# A nanobody on an acidic, aromatic patch: a residue-by-residue walk-through

The surface to be covered is a patch of helices and adjoining loops on a DUF4158 domain-containing protein from Enterobacterales. It mixes a cluster of acidic side chains with exposed aromatic and aliphatic ones, so a binder has to satisfy charge and bury grease at once. The binder is a nanobody, and both chains are numbered sequentially from their first residue, not by an antibody scheme.

Target sequence: MPVNFLSEDQKASYGNYHGELTKETLARYFHLDDFDRMNISEKRGDHNRLGYAVLLCTVRYLGRFPDLATSIPIVVIDFLAEQLHIENGSELVNLYNSGKQRRQHIVEITKIYGYTEFTDSRVVCSSIGI

Starting nanobody: QVQLVESGGGLVQAGGTLKLSCAASGSISSLNGMAWYRQAPGKQRELVASINGADTIGYADSVKGRFTISKDNAENTLYLRMNSLKPEDTAVYYCKARRLRFYSSWYYWGQGTQVTVSS

Predicted starting complex, target first:
Amino acid sequence: MPVNFLSEDQKASYGNYHGELTKETLARYFHLDDFDRMNISEKRGDHNRLGYAVLLCTVRYLGRFPDLATSIPIVVIDFLAEQLHIENGSELVNLYNSGKQRRQHIVEITKIYGYTEFTDSRVVCSSIGI
Amino acid sequence: QVQLVESGGGLVQAGGTLKLSCAASGSISSLNGMAWYRQAPGKQRELVASINGADTIGYADSVKGRFTISKDNAENTLYLRMNSLKPEDTAVYYCKARRLRFYSSWYYWGQGTQVTVSS
């Protein structure tokens, strides 16, 4: 039996949220600036606004977008929801994940911010050309 | 590292037009967004218009349809064309730029240019 064969549980946990998020980590990766807020405000419905924010900040923190199996910590949801003045964050994230906008939003974030899955290309792709 | 210089402000009668410019210089190749803000006396500074990566543009509701943000990549300049000006548009107008490096955001501001709209 090869020792390099990973279980599905090990694969599912790779690149996922682990451990306790510090206030410094939340402030560094989960703060939304005015440019972020403008992009988010264009989304229709609080589930799309919060879901978009979760995608954006997760790729900032993990270097990859969450998949549908990724459990988003309640502290992350609450931190983003508070900034957006949204209530019932966990219910809205669940609603977002059952909807059809997630893939479009991933494409959008990649285009606007230049973020890609965890590689070194993010620094190069974020210019507005001025 | 980044310098932003606004120009084009002045005194104009209500209904008039002004075009603001923000010339960017320095280490500008990694700027990810630029925006116009304004601050009237006794009020908080507010976002007026922004342009982000992929040329995504946004406007405050109070200026939609009257103001147009644009850029000239060859001149490294951001513009704000302001039509149908109202006394309520009187403010100091500021240019802001965002640099994204990895997951850090850095911000640069210009010194501002005064716009005064008389009735």

On the target, D33, D34 and D36 supply the negative charge, with F35 among them. M38, N39 and E42 continue along the helix, while V59, R60, I112 and Y113 lie on other helical stretches. The loop residues G63, Y115, T116, E117 and F118 complete the site.

In the starting model, the binder's CDR3 carries R98, which forms salt bridges with the target's D33 and D36, and Y107, which hydrogen-bonds to D33. CDR1 and CDR2 cover neighbouring ground. Every structure here is a model, and every verdict on binding comes from computed interface scores, not from experiment.

Each variant below is compared with the incumbent, the best design up to that point. Where a variant's placement on the target is too uncertain to trust, its new contacts cannot be read.

## G53I/R98K

If G53I/R98K goes ahead, the incumbent is predicted to remain by far the better binder, so the starting design stands. In it, G53 in CDR2 only grazes the target's I112 and I128. R98 in CDR3 does much more: it bridges D33 and D36 and lies against F35, despite the like charge of R60 nearby. The variant has no trustworthy placement. Lysine keeps the positive charge but lacks arginine's broad, flat charged group, which may matter here; the two substitutions cannot be separated.

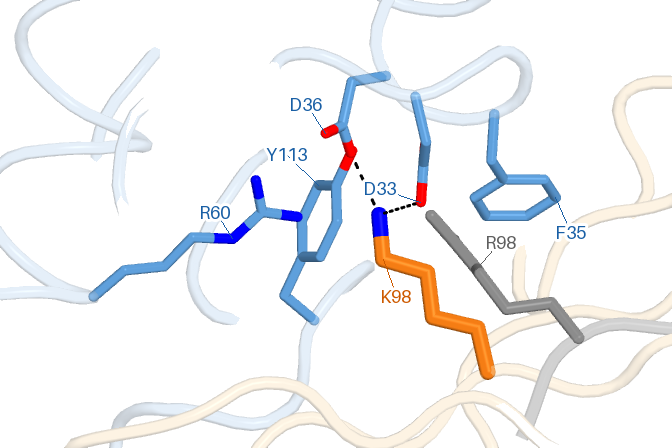
R98K in close-up, with the old side chain gray, the new one orange and target residues D33, F35, D36, R60 and Y113 blue. Each close-up shows one of several predicted models, with close polar atoms joined by dashes; the text goes by what most predictions agree on, which may be fewer bonds.

## S30G/N52T

In the S30G/N52T variant, the bond with the target is predicted to be stronger than in the incumbent, and both substitutions are carried forward. S30 in CDR1 has only a slight contact with the target's S126, and G30 has no lasting one. N52 in CDR2 hydrogen-bonds to N39, whereas T52 packs against F35. Threonine's methyl group plausibly suits that aromatic neighbour, but the gain belongs to the pair.

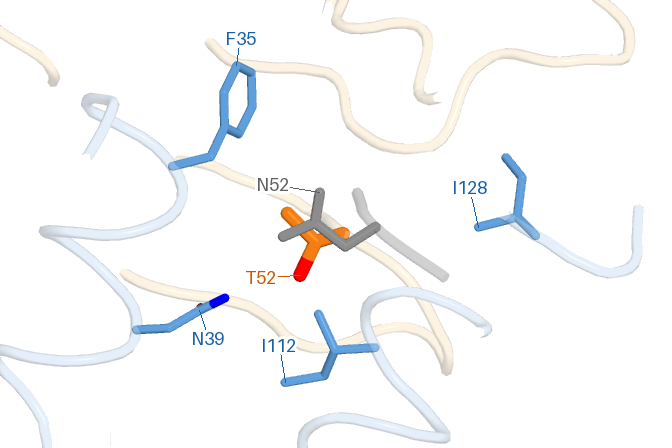
N52T in close-up, with target residues F35, N39, I112 and I128.

## F102V

The F102V variant is likely to bind the target far less avidly than the incumbent, which is kept. F102 sits in CDR3 and lightly touches the target's Y115, V123 and C125. V102 still brushes V123 and C125, and meets R60 instead of Y115. So small a change in contacts does not explain so large a predicted loss.

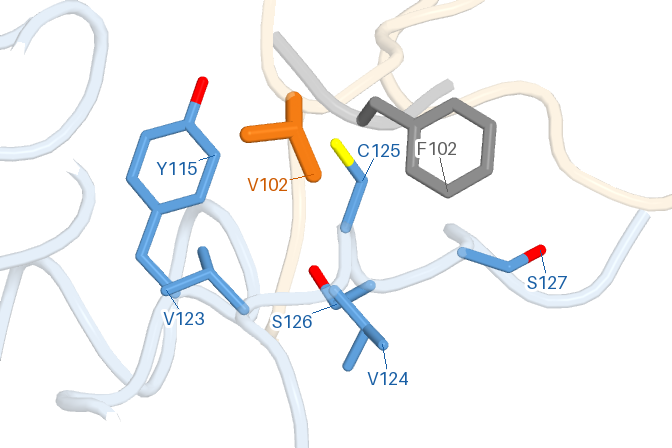
F102V in close-up, with target residues Y115, V123, V124, C125, S126 and S127.

## S29I

Versus the incumbent, the S29I variant is probably much the weaker binder, and the substitution is dropped. In the incumbent, S29 in CDR1 has no lasting contact with the target, and neither does I29 in the variant. The one recorded gain lies elsewhere, where the binder's Y103 packs against the target's Q10. The contacts leave this result unexplained.

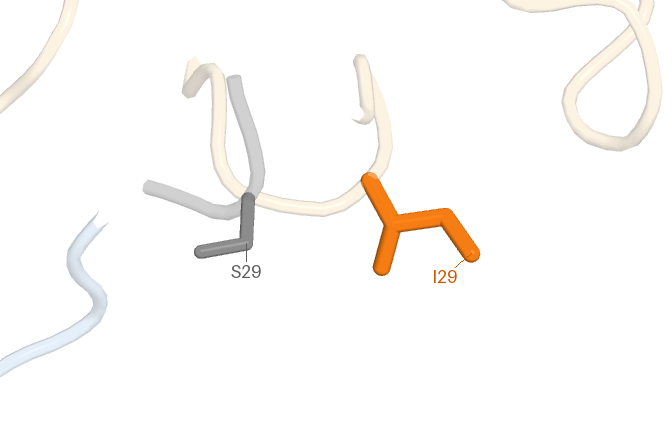
S29I in close-up, with the old binder laid onto the new pose and no target residue close enough to be drawn.

## S50G

Following S50G, the complex with the target is predicted to be more stable, and the substitution joins S30G and N52T in the incumbent. S50 in CDR2 packs against F35; G50 merely grazes M38. The binder shifts on the target, and T52 now packs on M38 and N39 and hydrogen-bonds to N39. In exchange, Y37 loses its packing on D34, L47 on M38 and A54 on K111. A plausible reading is that removing a side chain at position 50 gives T52 room to settle closer.

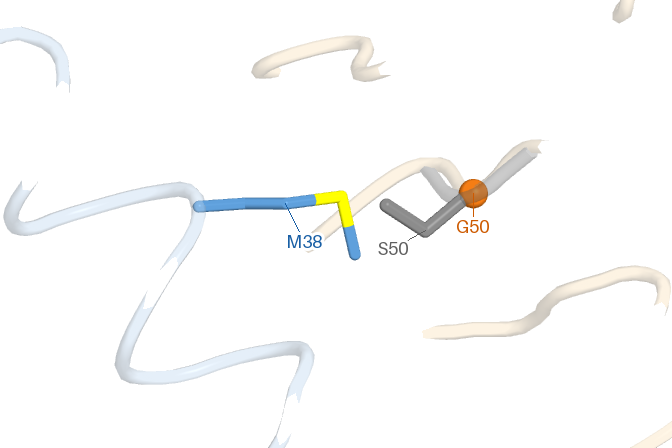
S50G in close-up, with the old binder laid onto the new pose and target residue M38 shown.

## M34N

M34N seems to hurt binding, and the predicted damage is large, so M34 stays. This CDR1 residue makes only a light contact with the target's F35. With N34 the model finds no reliable placement, so there is no new contact to compare. Exchanging a greasy side chain for a polar one beside an aromatic ring is a likely part of the cost.

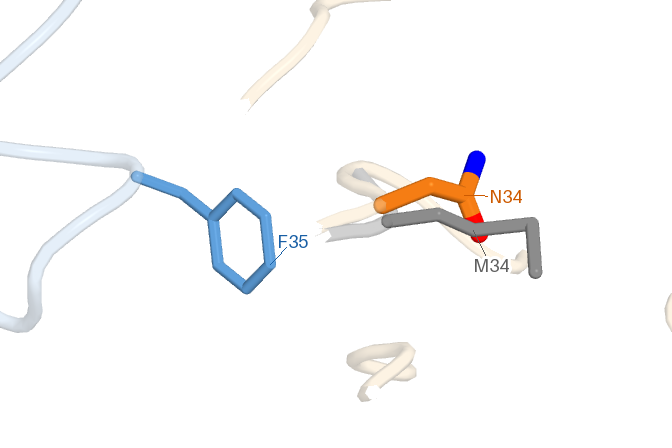
M34N in close-up, with the variant laid onto the earlier design's pose and target residue F35 shown.

## Y103R/Y107H

If Y103R/Y107H goes ahead, the incumbent is predicted to be the better binder, by a plain rather than a large margin, and it stays. Y103 in CDR3 packs across V59, R60, G63, Y115 and F118, and its side chain hydrogen-bonds to the backbone of T116. R103 instead packs on Y29 and Y61 and bonds to the backbone of Y61. Nearby, Y107 loses its hydrogen bond to D33, with H107 only skimming that residue. The binder shifts, and F102 gains packing on G63. Losing tyrosine's broad aromatic contact probably contributes, though the two substitutions were made together.

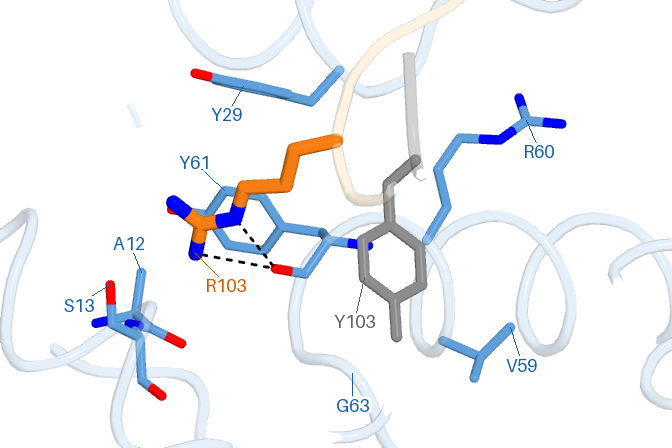
Y103R in close-up, with target residues A12, S13, Y29, V59, R60, Y61 and G63.

## N32L/L100I

In the N32L/L100I variant, the bond with the target is predicted to be much weaker than in the incumbent, which is retained. In CDR1, the side chain of N32 hydrogen-bonds to the backbone of I112. In CDR3, L100 packs on Y113. Neither replacement can be placed with confidence. Leucine's side chain cannot form a hydrogen bond, which may explain part of the loss, but the effect of L100I is not isolated.

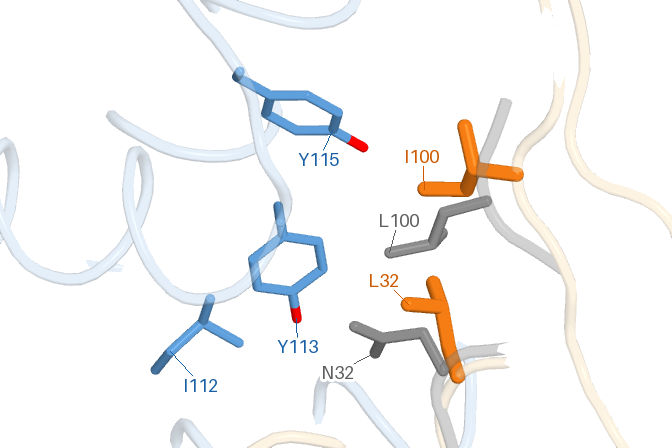
N32L and L100I in close-up, with the variant laid onto the earlier design's pose and target residues I112, Y113 and Y115 shown.

## A54W/G58D

The A54W/G58D variant is likely to bind the target far less avidly than the incumbent, so neither substitution is kept. Both positions are in CDR2, where A54 packs on I112 and G58 just reaches M38. W54 ends up without a lasting target contact, while D58 packs on M38. The pose moves, costing T52 its hydrogen bond to N39 and its packing there, and Y103 its packing on V59. Tryptophan may simply be too bulky for alanine's place, although G58D could share the blame.

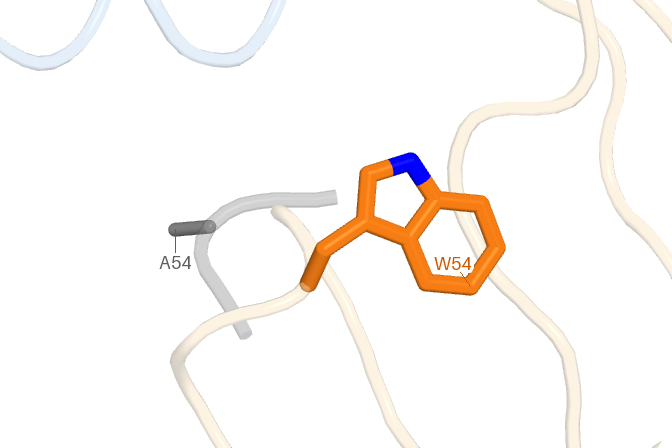
A54W in close-up, with the old binder laid onto the new pose and no target residue close enough to be drawn.

## Y107F

Versus the incumbent, the Y107F variant is probably much the weaker binder, and Y107 is kept. This CDR3 tyrosine packs on D33 and hydrogen-bonds to it. Phenylalanine keeps the ring but lacks the hydroxyl, so its side chain cannot make that bond. The variant has no dependable placement, but losing a polar partner for D33 is a reasonable explanation, and here only one residue has changed.

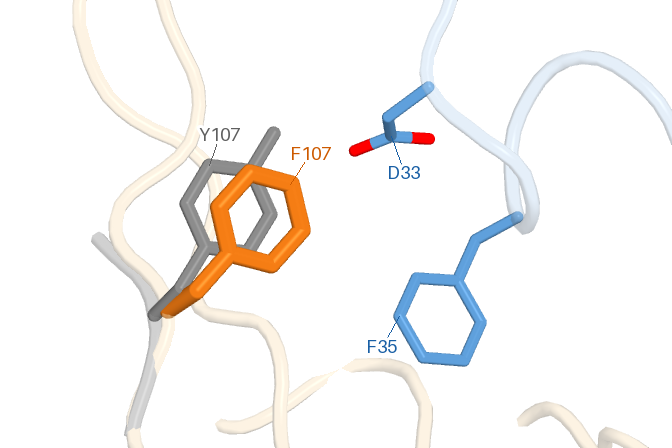
Y107F in close-up, with the variant laid onto the earlier design's pose and target residues D33 and F35 shown.

## Y59F/F102G

Following Y59F/F102G, the complex with the target is predicted to be more stable, and both substitutions enter the incumbent. Residue 59 in CDR2 has no lasting target contact as either tyrosine or phenylalanine. F102 lightly touches V3, N4 and Y115; G102 keeps only a slight contact with Y115. Meanwhile, Y103 gains a hydrogen bond to the backbone of G63. The contacts do not show which substitution helps, or why glycine at 102 should fare so differently from the valine tried earlier in another background.

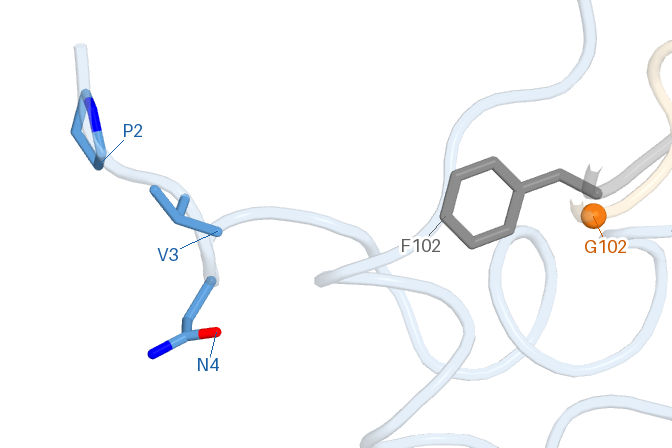
F102G in close-up, with target residues P2, V3 and N4.

## G50R/L100A

G50R/L100A seems to hurt binding badly, as far as the prediction goes, and the incumbent holds. G50 grazes M38, while L100 packs on Y113. The variant cannot be placed reliably. A long arginine may crowd a spot that suits glycine, and alanine offers Y113 less surface than leucine; the pair does not reveal which matters more.

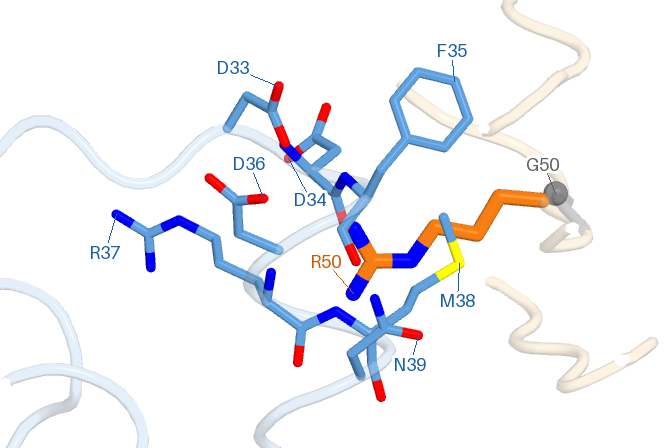
G50R in close-up, with the variant laid onto the earlier design's pose and target residues D33, D34, F35, D36, R37, M38 and N39 shown.

## G58R/L100G

If G58R/L100G goes ahead, the incumbent is predicted to be by far the better binder, and it remains in place. R58 improves on G58's slight contact by packing on M38, but G100 loses L100's packing on Y113. The binder shifts: K96 gains packing on F35, while L47 loses D34, and Y103 loses both its packing on Y115 and its hydrogen bond to the backbone of T116. Glycine has no side chain with which to cover Y113, a likely but unisolated part of the loss.

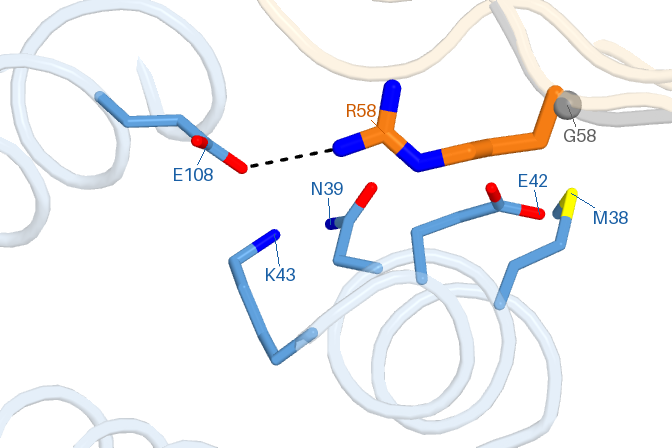
G58R in close-up, with the old binder laid onto the new pose and target residues M38, N39, E42, K43 and E108 shown.

## I51P/G58D

In the I51P/G58D variant, the bond with the target is predicted to be much weaker than in the incumbent, so both substitutions are set aside. I51 and G58, both in CDR2, make only slight contacts, with F35 and M38 respectively. The new placement is unreliable. Proline's rigidity may disturb the loop, but G58D came with it and cannot be cleared.

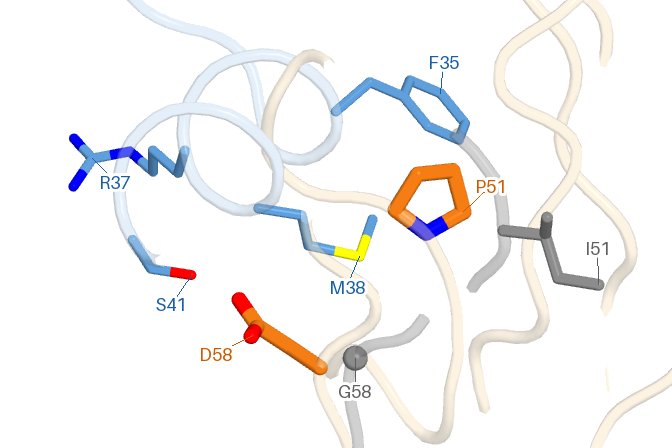
I51P and G58D in close-up, with the variant laid onto the earlier design's pose and target residues F35, R37, M38 and S41 shown.

## G50D

The G50D variant is likely to bind the target far less avidly than the incumbent, and G50 stays. Glycine's light touch on M38 gives way to a model with no dependable placement. Because this substitution stands alone, the predicted loss belongs to position 50. Added size is a plausible cause, and it would also fit the poor showing of arginine there.

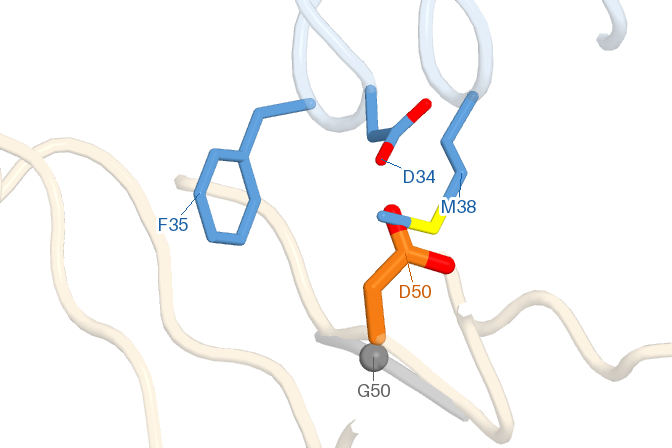
G50D in close-up, with the variant laid onto the earlier design's pose and target residues D34, F35 and M38 shown.

## G33P/G50K

Versus the incumbent, the G33P/G50K variant is probably much the weaker binder, and neither substitution is adopted. G33 in CDR1 lightly touches F35, and G50 does the same with M38. Neither P33 nor K50 can be placed with confidence. Lysine's bulk at position 50 may again be a problem, but a rigid proline in CDR1 could be equally responsible.

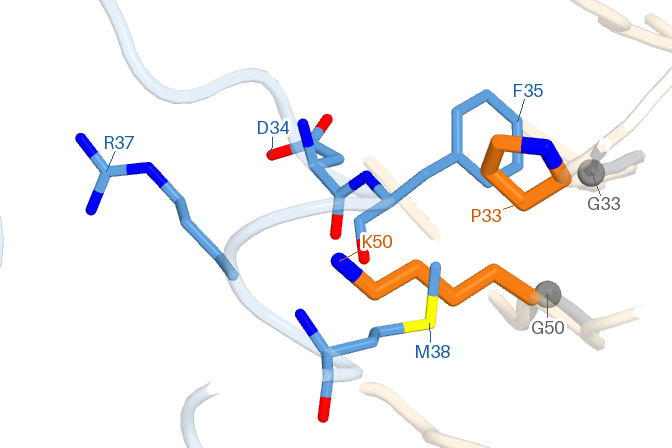
G50K and G33P in close-up, with the variant laid onto the earlier design's pose and target residues D34, F35, R37 and M38 shown.

## The design that remains

The overall best carries S30G, N52T, S50G, Y59F and F102G, and is predicted to bind far better than the starting nanobody.

Final nanobody: QVQLVESGGGLVQAGGTLKLSCAASGSISGLNGMAWYRQAPGKQRELVAGITGADTIGFADSVKGRFTISKDNAENTLYLRMNSLKPEDTAVYYCKARRLRGYSSWYYWGQGTQVTVSS

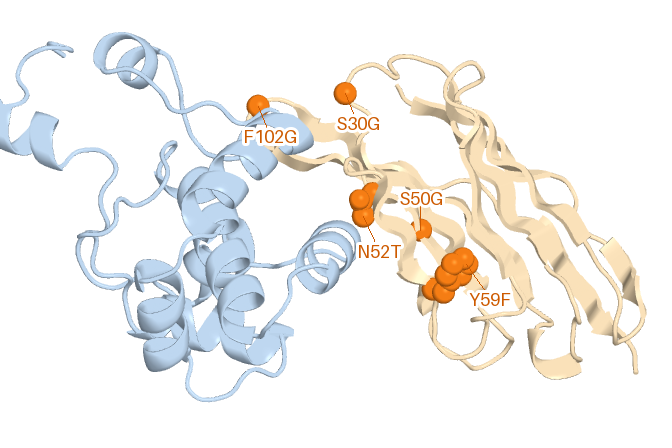
The whole final complex, with the target pale blue, the binder pale orange and the side chains that differ from the start shown as orange spheres.

## What this target wants from a binder

The predictions favor a CDR3 that answers the acidic cluster with both charge and hydrogen bonding. R98 bridges D33 and D36 while packing on F35, and lysine is a doubtful substitute, though it was tried only alongside G53I. Y107 needs its hydroxyl for D33, the clearest lesson here because Y107F was tested alone. Y103 favors a large aromatic side chain that can also hydrogen-bond, spanning V59, G63 and Y115 and reaching the backbones of G63 and T116.

Leucine is favored at 100, against Y113; isoleucine, alanine and glycine all accompanied large predicted losses, but always with another substitution. In CDR1, N32 offers a polar side chain to the backbone of I112, and M34 is best left greasy.

In CDR2, T52 combines a small greasy surface with a hydrogen bond, serving F35, M38 and N39. Beside it, position 50 favors glycine: serine ranks lower, aspartate alone much lower, and arginine and lysine fail in company. Small residues also look safest at 54 and 58, though no single change tests either.

What to avoid, then, is bulk or charge at position 50, loss of the polar groups facing D33, and, more tentatively, proline at 33 or 51. S29I and F102V also merit caution, even though their contacts do not say why.